Biochemist: The target is a YdhG-like domain-containing protein from unclassified Candidatus Saccharibacteria, possibly just one domain of it.

Target sequence: MHPLRPKVENIDEYLKLFPSDTQEKLEQIRTLIKESAPDTTETISYAIPCYKLGKKPVIYFAGYEKHVGIYPLPHNIDEAFEKELSSYVAGKGTLKFMLDQPLPIALIKKVILHKYAEAARNT

The starting design is a 70-residue minibinder: SKDEFMDEIFKYLFNGEKEKALELLKQNDEITEDEYITFFKIYYGEDLSEKESDRIIDLLMKLFKEKKKQ

Folding the sequences together gives this model.
């Protein structure tokens, strides 16, 4: 385990850890989550942004030097959705989006809505 | 702590000590498979190749299957 992540109290503090271009991409993801899953609560878990429905984690995201990670993968998705995601899957548990490319806004929104529905069904 | 508990299981898996990892996994029914995988990817994923990361995750998933057979 590599516990070198700075401790932050909230997502505003987390975003300040990054260069402005990266902050902008992370803020796009934050905005999409707030729009798509408005009754989730914003928190920090594992030293990264996390959104919860009640006590249940819905989605995590993190910034890195050259990419953004979204965790965990959505489950029980159909073949068309799986195909759309395939180039962004970085092993079992991570969606990876490179910072030198525009974020695929519509696809990320689909992921958020799916994961939100997963959490809502299991409450 | 919850993080330390999950990390201990992964330390056993890294060392090939599957039976010890299973023994610990059986001690907690509240932490989900997704939570273990998410913890692992956040704390270890950037330091491992995808192949190495998936190997450890596959071991964890096998432990969950073994736990359910009890």
């Amino acid at each position: 385990m590599h516990p070198l992540r700075p401790k932050v109290e909230n997502i505003d503090e987390y975003l300040k850890l990054f260069p402005s271009d990266t902050q902008e991409k992370l803020e796009q993801i934050r905005t999409l989550i707030k729009e798509s899953a408005p009754d989730t609560t914003e928190t920090i878990s594992y030293a990264i942004p996390c959104y919860k429905l009640g006590k249940k984690p819905v989605i995590y995201f993190a910034g890195y030097e050259k990419h953004v990670g979204i965790y965990p993968l959505p489950h029980n998705i159909d073949e068309a959705f799986e195909k759309e995601l395939s180039s962004y899957v970085a092993g079992k548990g991570t969606l990876k989006f490179m910072l030198d490319q525009p974020l695929p806004i519509a696809l990320i929104k689909k992921v958020i809505l799916h994961k939100y529905a997963e959490a809502a069904r299991n409450t | 702590s919850k993080d330390e508990f999950m990390d201990e299981i992964f330390k056993y898996l890294f060392n090939g000590e599957k039976e010890k990892a299973l023994e610990l996994l059986k001690q907690n029914d509240e932490i989900t498979e997704d939570e273990y995988i998410t913890f692992f990817k956040i704390y270890y994923g950037e330091d491992l190749s995808e192949k190495e990361s998936d190997r450890i995750i596959d071991l964890l998933m096998k432990l969950f299957k073994e736990k359910k057979k009890q």

How does it sit?

Structural biologist: All structures and outcomes here come from prediction, so real binding may differ. Binder helix 3 supplies most of the interface, with T38, F39, K41, I42 and Y43 against a largely aromatic target surface of Y46, I48, Y60 and Y71. Binder D34, E46 and D47 hydrogen-bond to target H75, H67 and H2, respectively. Helix 4 lies along the target loop around K92, and helix 1 reaches target Y46.

Biochemist: The first round is E46L, in helix 3. What happens?

Structural biologist: The modelled interaction gets weaker. Leucine keeps the glutamate's contact with target Y64 but cannot hydrogen-bond to target H67, which probably explains the loss.

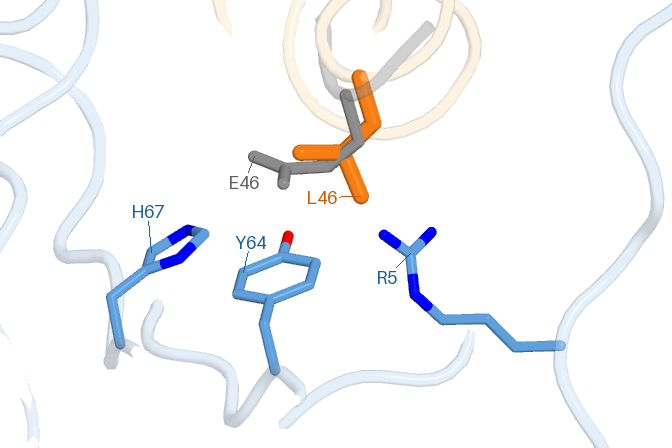
E46L near target R5, Y64 and H67, with the old side chain in gray, the new one in orange and target residues in blue. Each close-up shows one of several predicted models, with close polar atoms joined by dashes; only those that persist from model to model count as bonds in the text.

Biochemist: And I57Q, in helix 4?

Structural biologist: It scores far below the incumbent, still the starting design. Isoleucine rests against target K92, plausibly along the lysine's hydrocarbon stem. With polar glutamine there, the binder can no longer be placed reliably.

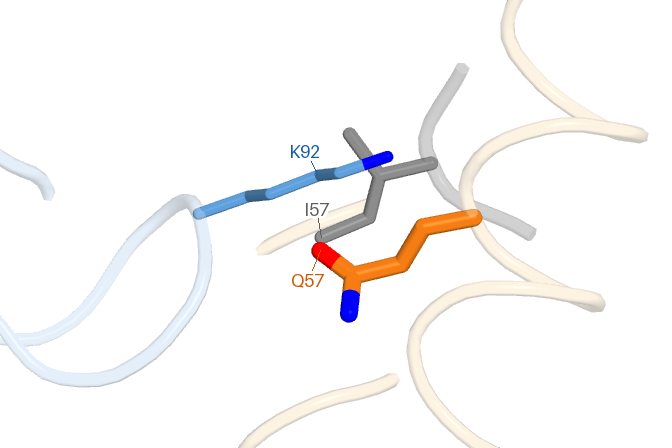
I57Q beside target K92.

Biochemist: What does D34S do in helix 3?

Structural biologist: The predicted effect is negative. Aspartate touches and hydrogen-bonds to target H75, whereas serine only grazes H75 and P72. It seems too short to keep the bond.

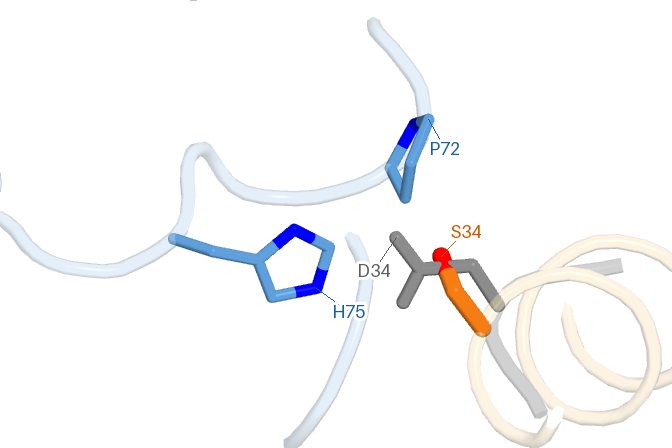
D34S with target P72 and H75.

Biochemist: How about K41E/E50A, spanning helices 3 and 4?

Structural biologist: The pair is predicted to weaken binding greatly. Like the lysine, E41 touches target Y71 and G93, but it trades a hydrogen bond to the A90 backbone for bonds to T94 and the K92 and G93 backbone. A50 gives up the glutamate's contact with target A90 and G91. Binder D54 and D58 also lose their polar links to target K92. The hold on this loop appears disrupted, though neither change can be blamed alone.

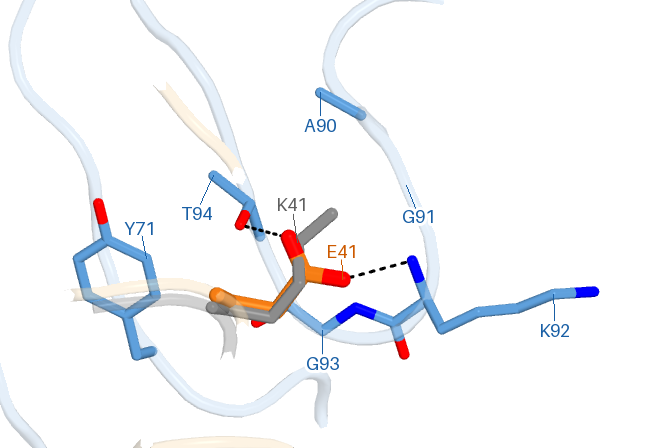
K41E with target Y71 and the loop from A90 to T94.

Biochemist: What about F39H/D47Y, both in helix 3?

Structural biologist: The modelled interaction gets much weaker. H39 still meets target Y46, with a more polar ring than phenylalanine. Y47 touches target P3 and loses the aspartate's hydrogen bond to H2, although binder D7 picks one up. Either change could be responsible.

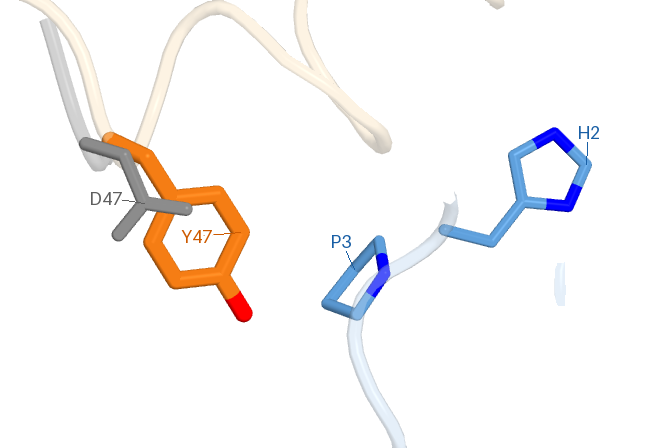
D47Y near target H2 and P3.

Biochemist: How does I57R fare?

Structural biologist: It scores far below the incumbent, and the binder's placement becomes uncertain. Arginine would replace a hydrophobic contact with a positive charge beside target K92. Since neutral glutamine also does badly, repulsion is unlikely to be the whole explanation.

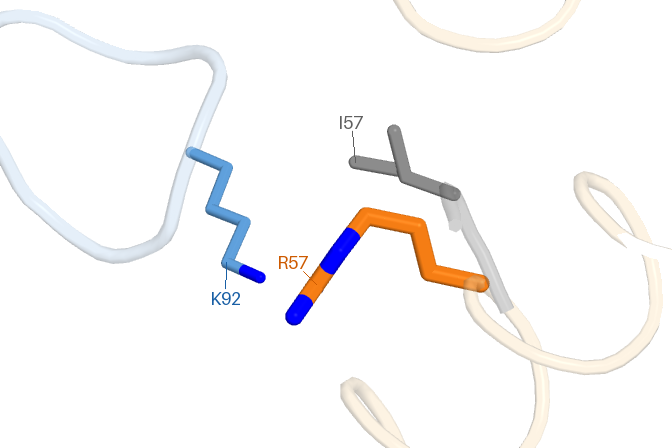
I57R beside target K92.

Biochemist: And Y43Q, in helix 3?

Structural biologist: The predicted effect is neutral, so the incumbent stays. Tyrosine lies against target Y46, while glutamine merely brushes target H2 and R5. That ring contact looks dispensable.

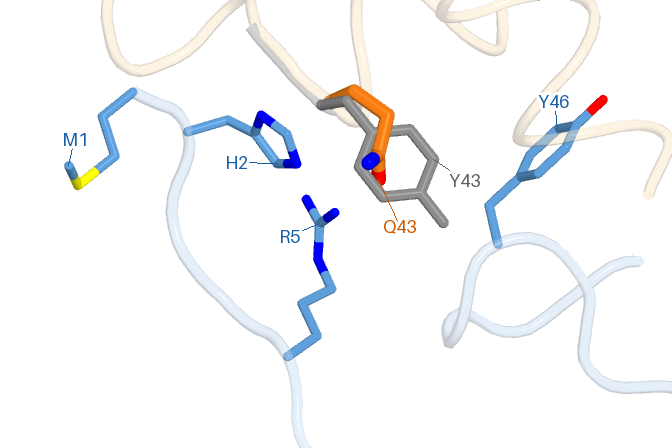
Y43Q among target M1, H2, R5 and Y46.

Biochemist: What of its neighbour, with Y44L?

Structural biologist: The predicted effect is strongly negative. Tyrosine only skims target M1 and leucine has no lasting contact, which explains little. However, binder E46 loses target Y64 and H67, and binder D34 comes near the like-charged target E118. Perhaps the tyrosine helps hold helix 3 in position.

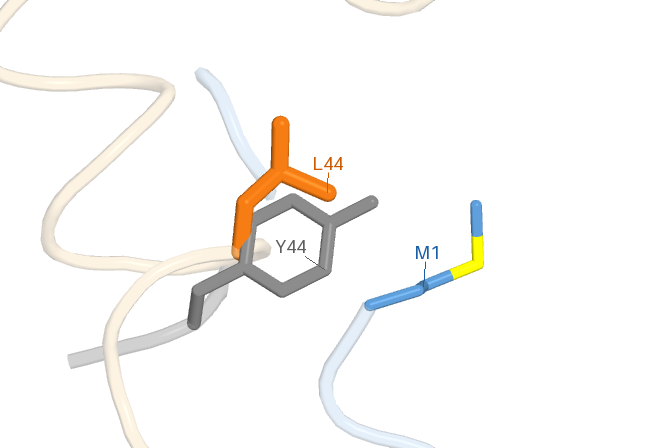
Y44L near target M1.

Biochemist: What does E35W bring to helix 3?

Structural biologist: A much weaker modelled interaction. Glutamate hardly reaches target Y46, whereas tryptophan settles against target P57. Added contact evidently need not help, and the contacts do not account for the drop.

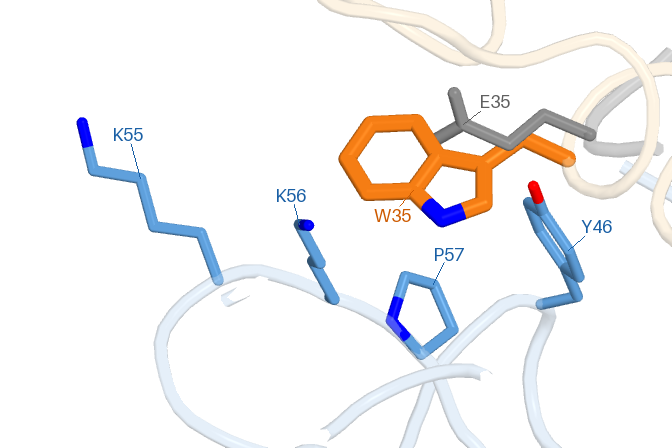
E35W with target Y46, K55, K56 and P57.

Biochemist: And D7R, in helix 1?

Structural biologist: It scores about level with the incumbent and is not kept. Neither side chain engages the target consistently, which probably makes the charge reversal harmless.

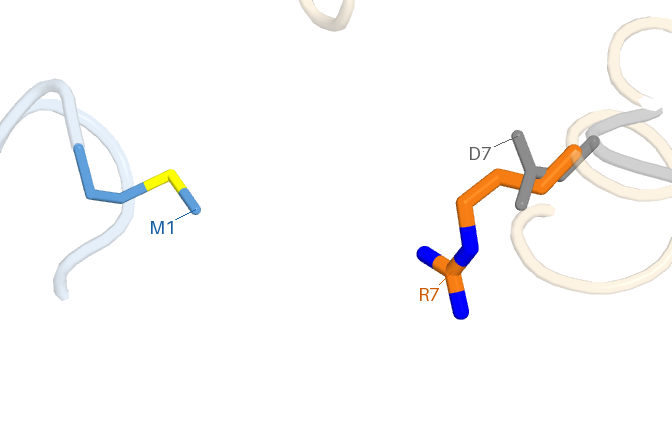
D7R with target M1.

Biochemist: What happens with I37V, in helix 3?

Structural biologist: Predicted binding is essentially unchanged, and the incumbent stays. Both residues just graze target K92 and G93, so trimming one carbon removes little.

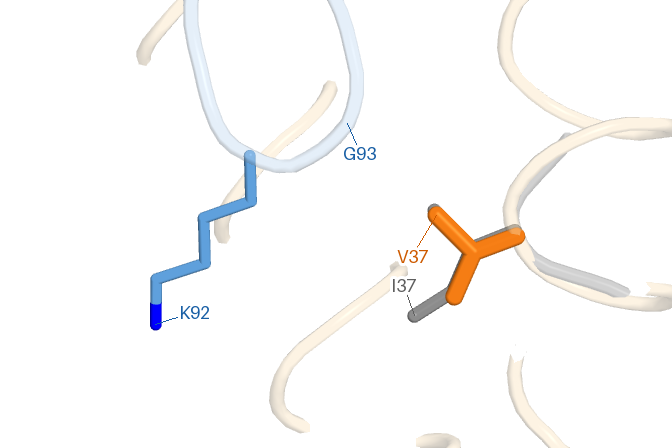
I37V near target K92 and G93.

Biochemist: How about I57D?

Structural biologist: It is predicted to weaken binding sharply, with no dependable placement of the binder. Aspartate could in principle pair with target K92, yet neutral, positive and negative replacements all fare badly. That suggests isoleucine's hydrophobic bulk matters, for the contact or for the binder's own fold.

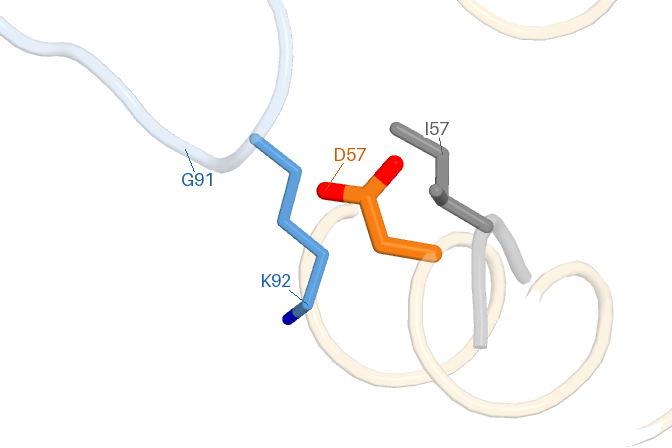
I57D beside target G91 and K92.

Biochemist: And Y43R?

Structural biologist: It scores above the starting design and becomes the incumbent. Arginine gives up the tyrosine's contact with target Y46 and only brushes target H2, while binder D34 gains contact with target P72. These small shifts do not clearly explain the gain.

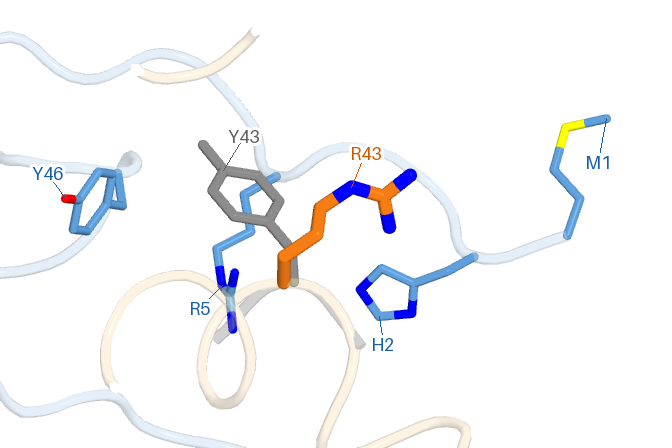
Y43R among target M1, H2, R5 and Y46.

Biochemist: On that background, what does K2E/E50L do in helices 1 and 4?

Structural biologist: The modelled interaction gets stronger, and both changes carry forward. Binder position 2 hardly meets target Y46 either way. L50 loses the glutamate's hydrogen bond to the target G91 backbone but stays against A90, a reasonable partner for a nonpolar side chain. Binder T38 gains target Y46 and Y71, while binder I42 loses Y60. The credit cannot be divided between the changes.

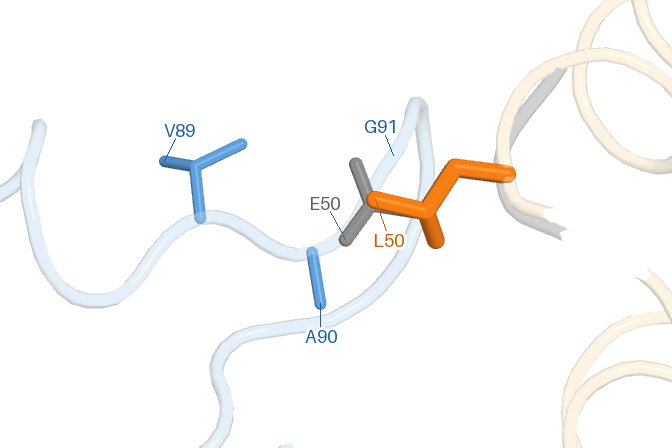
E50L with target V89, A90 and G91.

Biochemist: What about I42V, in helix 3?

Structural biologist: The predicted effect is positive, making this the incumbent. Valine keeps the backbone hydrogen bond to target R5 and the contacts with I48 and Y71, but drops the one with Y46. A smaller hydrophobic side chain may fit more comfortably among these rings.

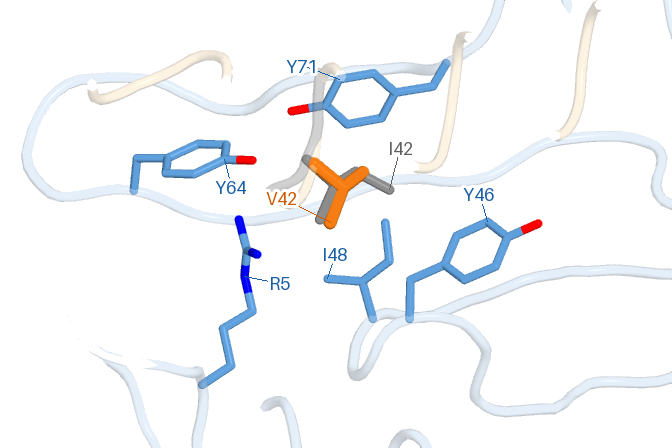
I42V among target R5, Y46, I48, Y64 and Y71.

Biochemist: And E35L/D47N?

Structural biologist: Together they score below the incumbent. Binder E35 now rests on target P57, and leucine extends that contact to Y60. N47 loses the aspartate's hold on target H2, including a hydrogen bond to its backbone. That is a plausible cost, but the leucine may contribute too.

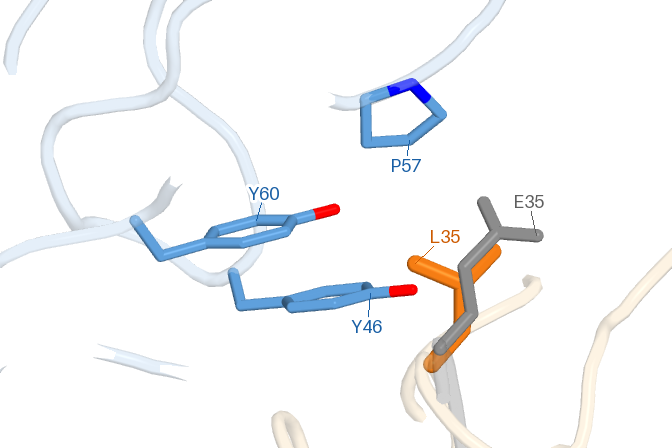
E35L with target Y46, P57 and Y60.

Biochemist: What does E35H do?

Structural biologist: The modelled interaction gets far weaker. Histidine touches target P57 as glutamate does, but binder T38 loses target Y71. Given the tryptophan result, a ring may fit poorly here, or the negative charge may be useful near target K55 and K56.

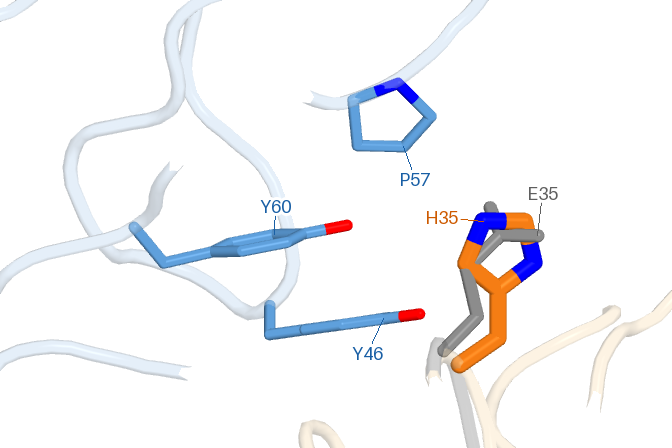
E35H with target Y46, P57 and Y60.

Biochemist: And R43I?

Structural biologist: It scores about even with the incumbent, so arginine stays. In this design arginine lies against target L4, whereas isoleucine touches target H2 and hydrogen-bonds to it through its own backbone. A positive charge therefore seems unnecessary here.

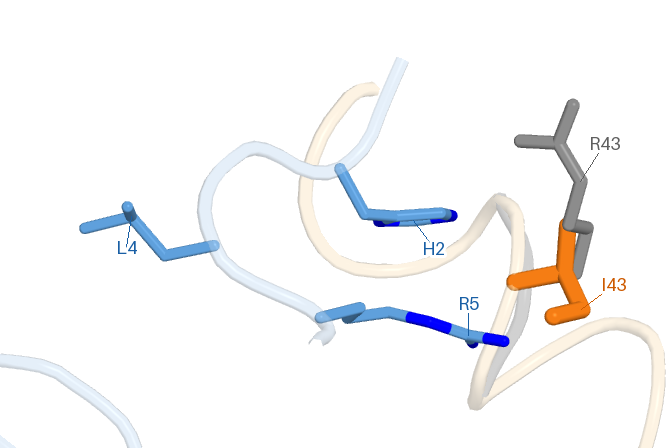
R43I near target H2, L4 and R5.

Biochemist: Which design comes out best overall?

Structural biologist: The one carrying K2E/I42V/Y43R/E50L. It scores far above the start, and its interface is predicted with confidence.

Final sequence: SEDEFMDEIFKYLFNGEKEKALELLKQNDEITEDEYITFFKVRYGEDLSLKESDRIIDLLMKLFKEKKKQ

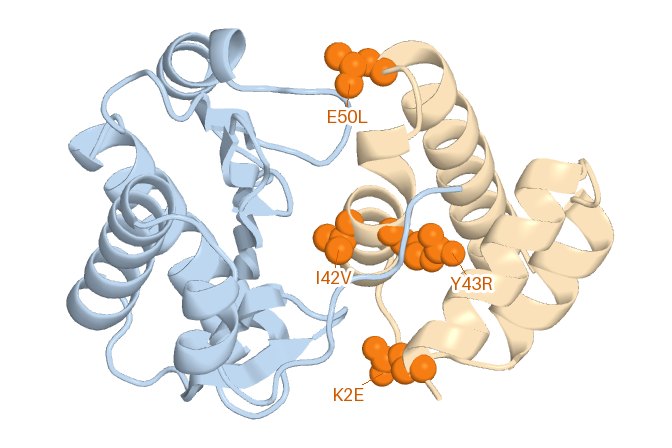
The final complex, with the target in pale blue, the binder in pale orange and side chains that differ from the start as orange spheres.

Biochemist: So what does this target want from a binder?

Structural biologist: The predictions favor a helix laid across target Y46, I48, Y60 and Y71, presenting T38, F39, K41 and a compact hydrophobic residue at 42, preferably valine over isoleucine. Around that patch they favor acidic side chains at binder 34 and 46, facing target H75 and H67, and probably at 47, facing H2. Against the target's A90 to K92 stretch, the favored arrangement has hydrophobic I57, with D54 and D58 as polar partners for K92, and accommodates leucine at 50.

Binder positions 7, 37 and 43 look more forgiving. The predictions argue against polar or charged residues at 57, tryptophan or histidine at 35, giving up the hydrogen bonds to the target's histidines, and swapping binder Y44 for leucine, even though it makes so little direct contact.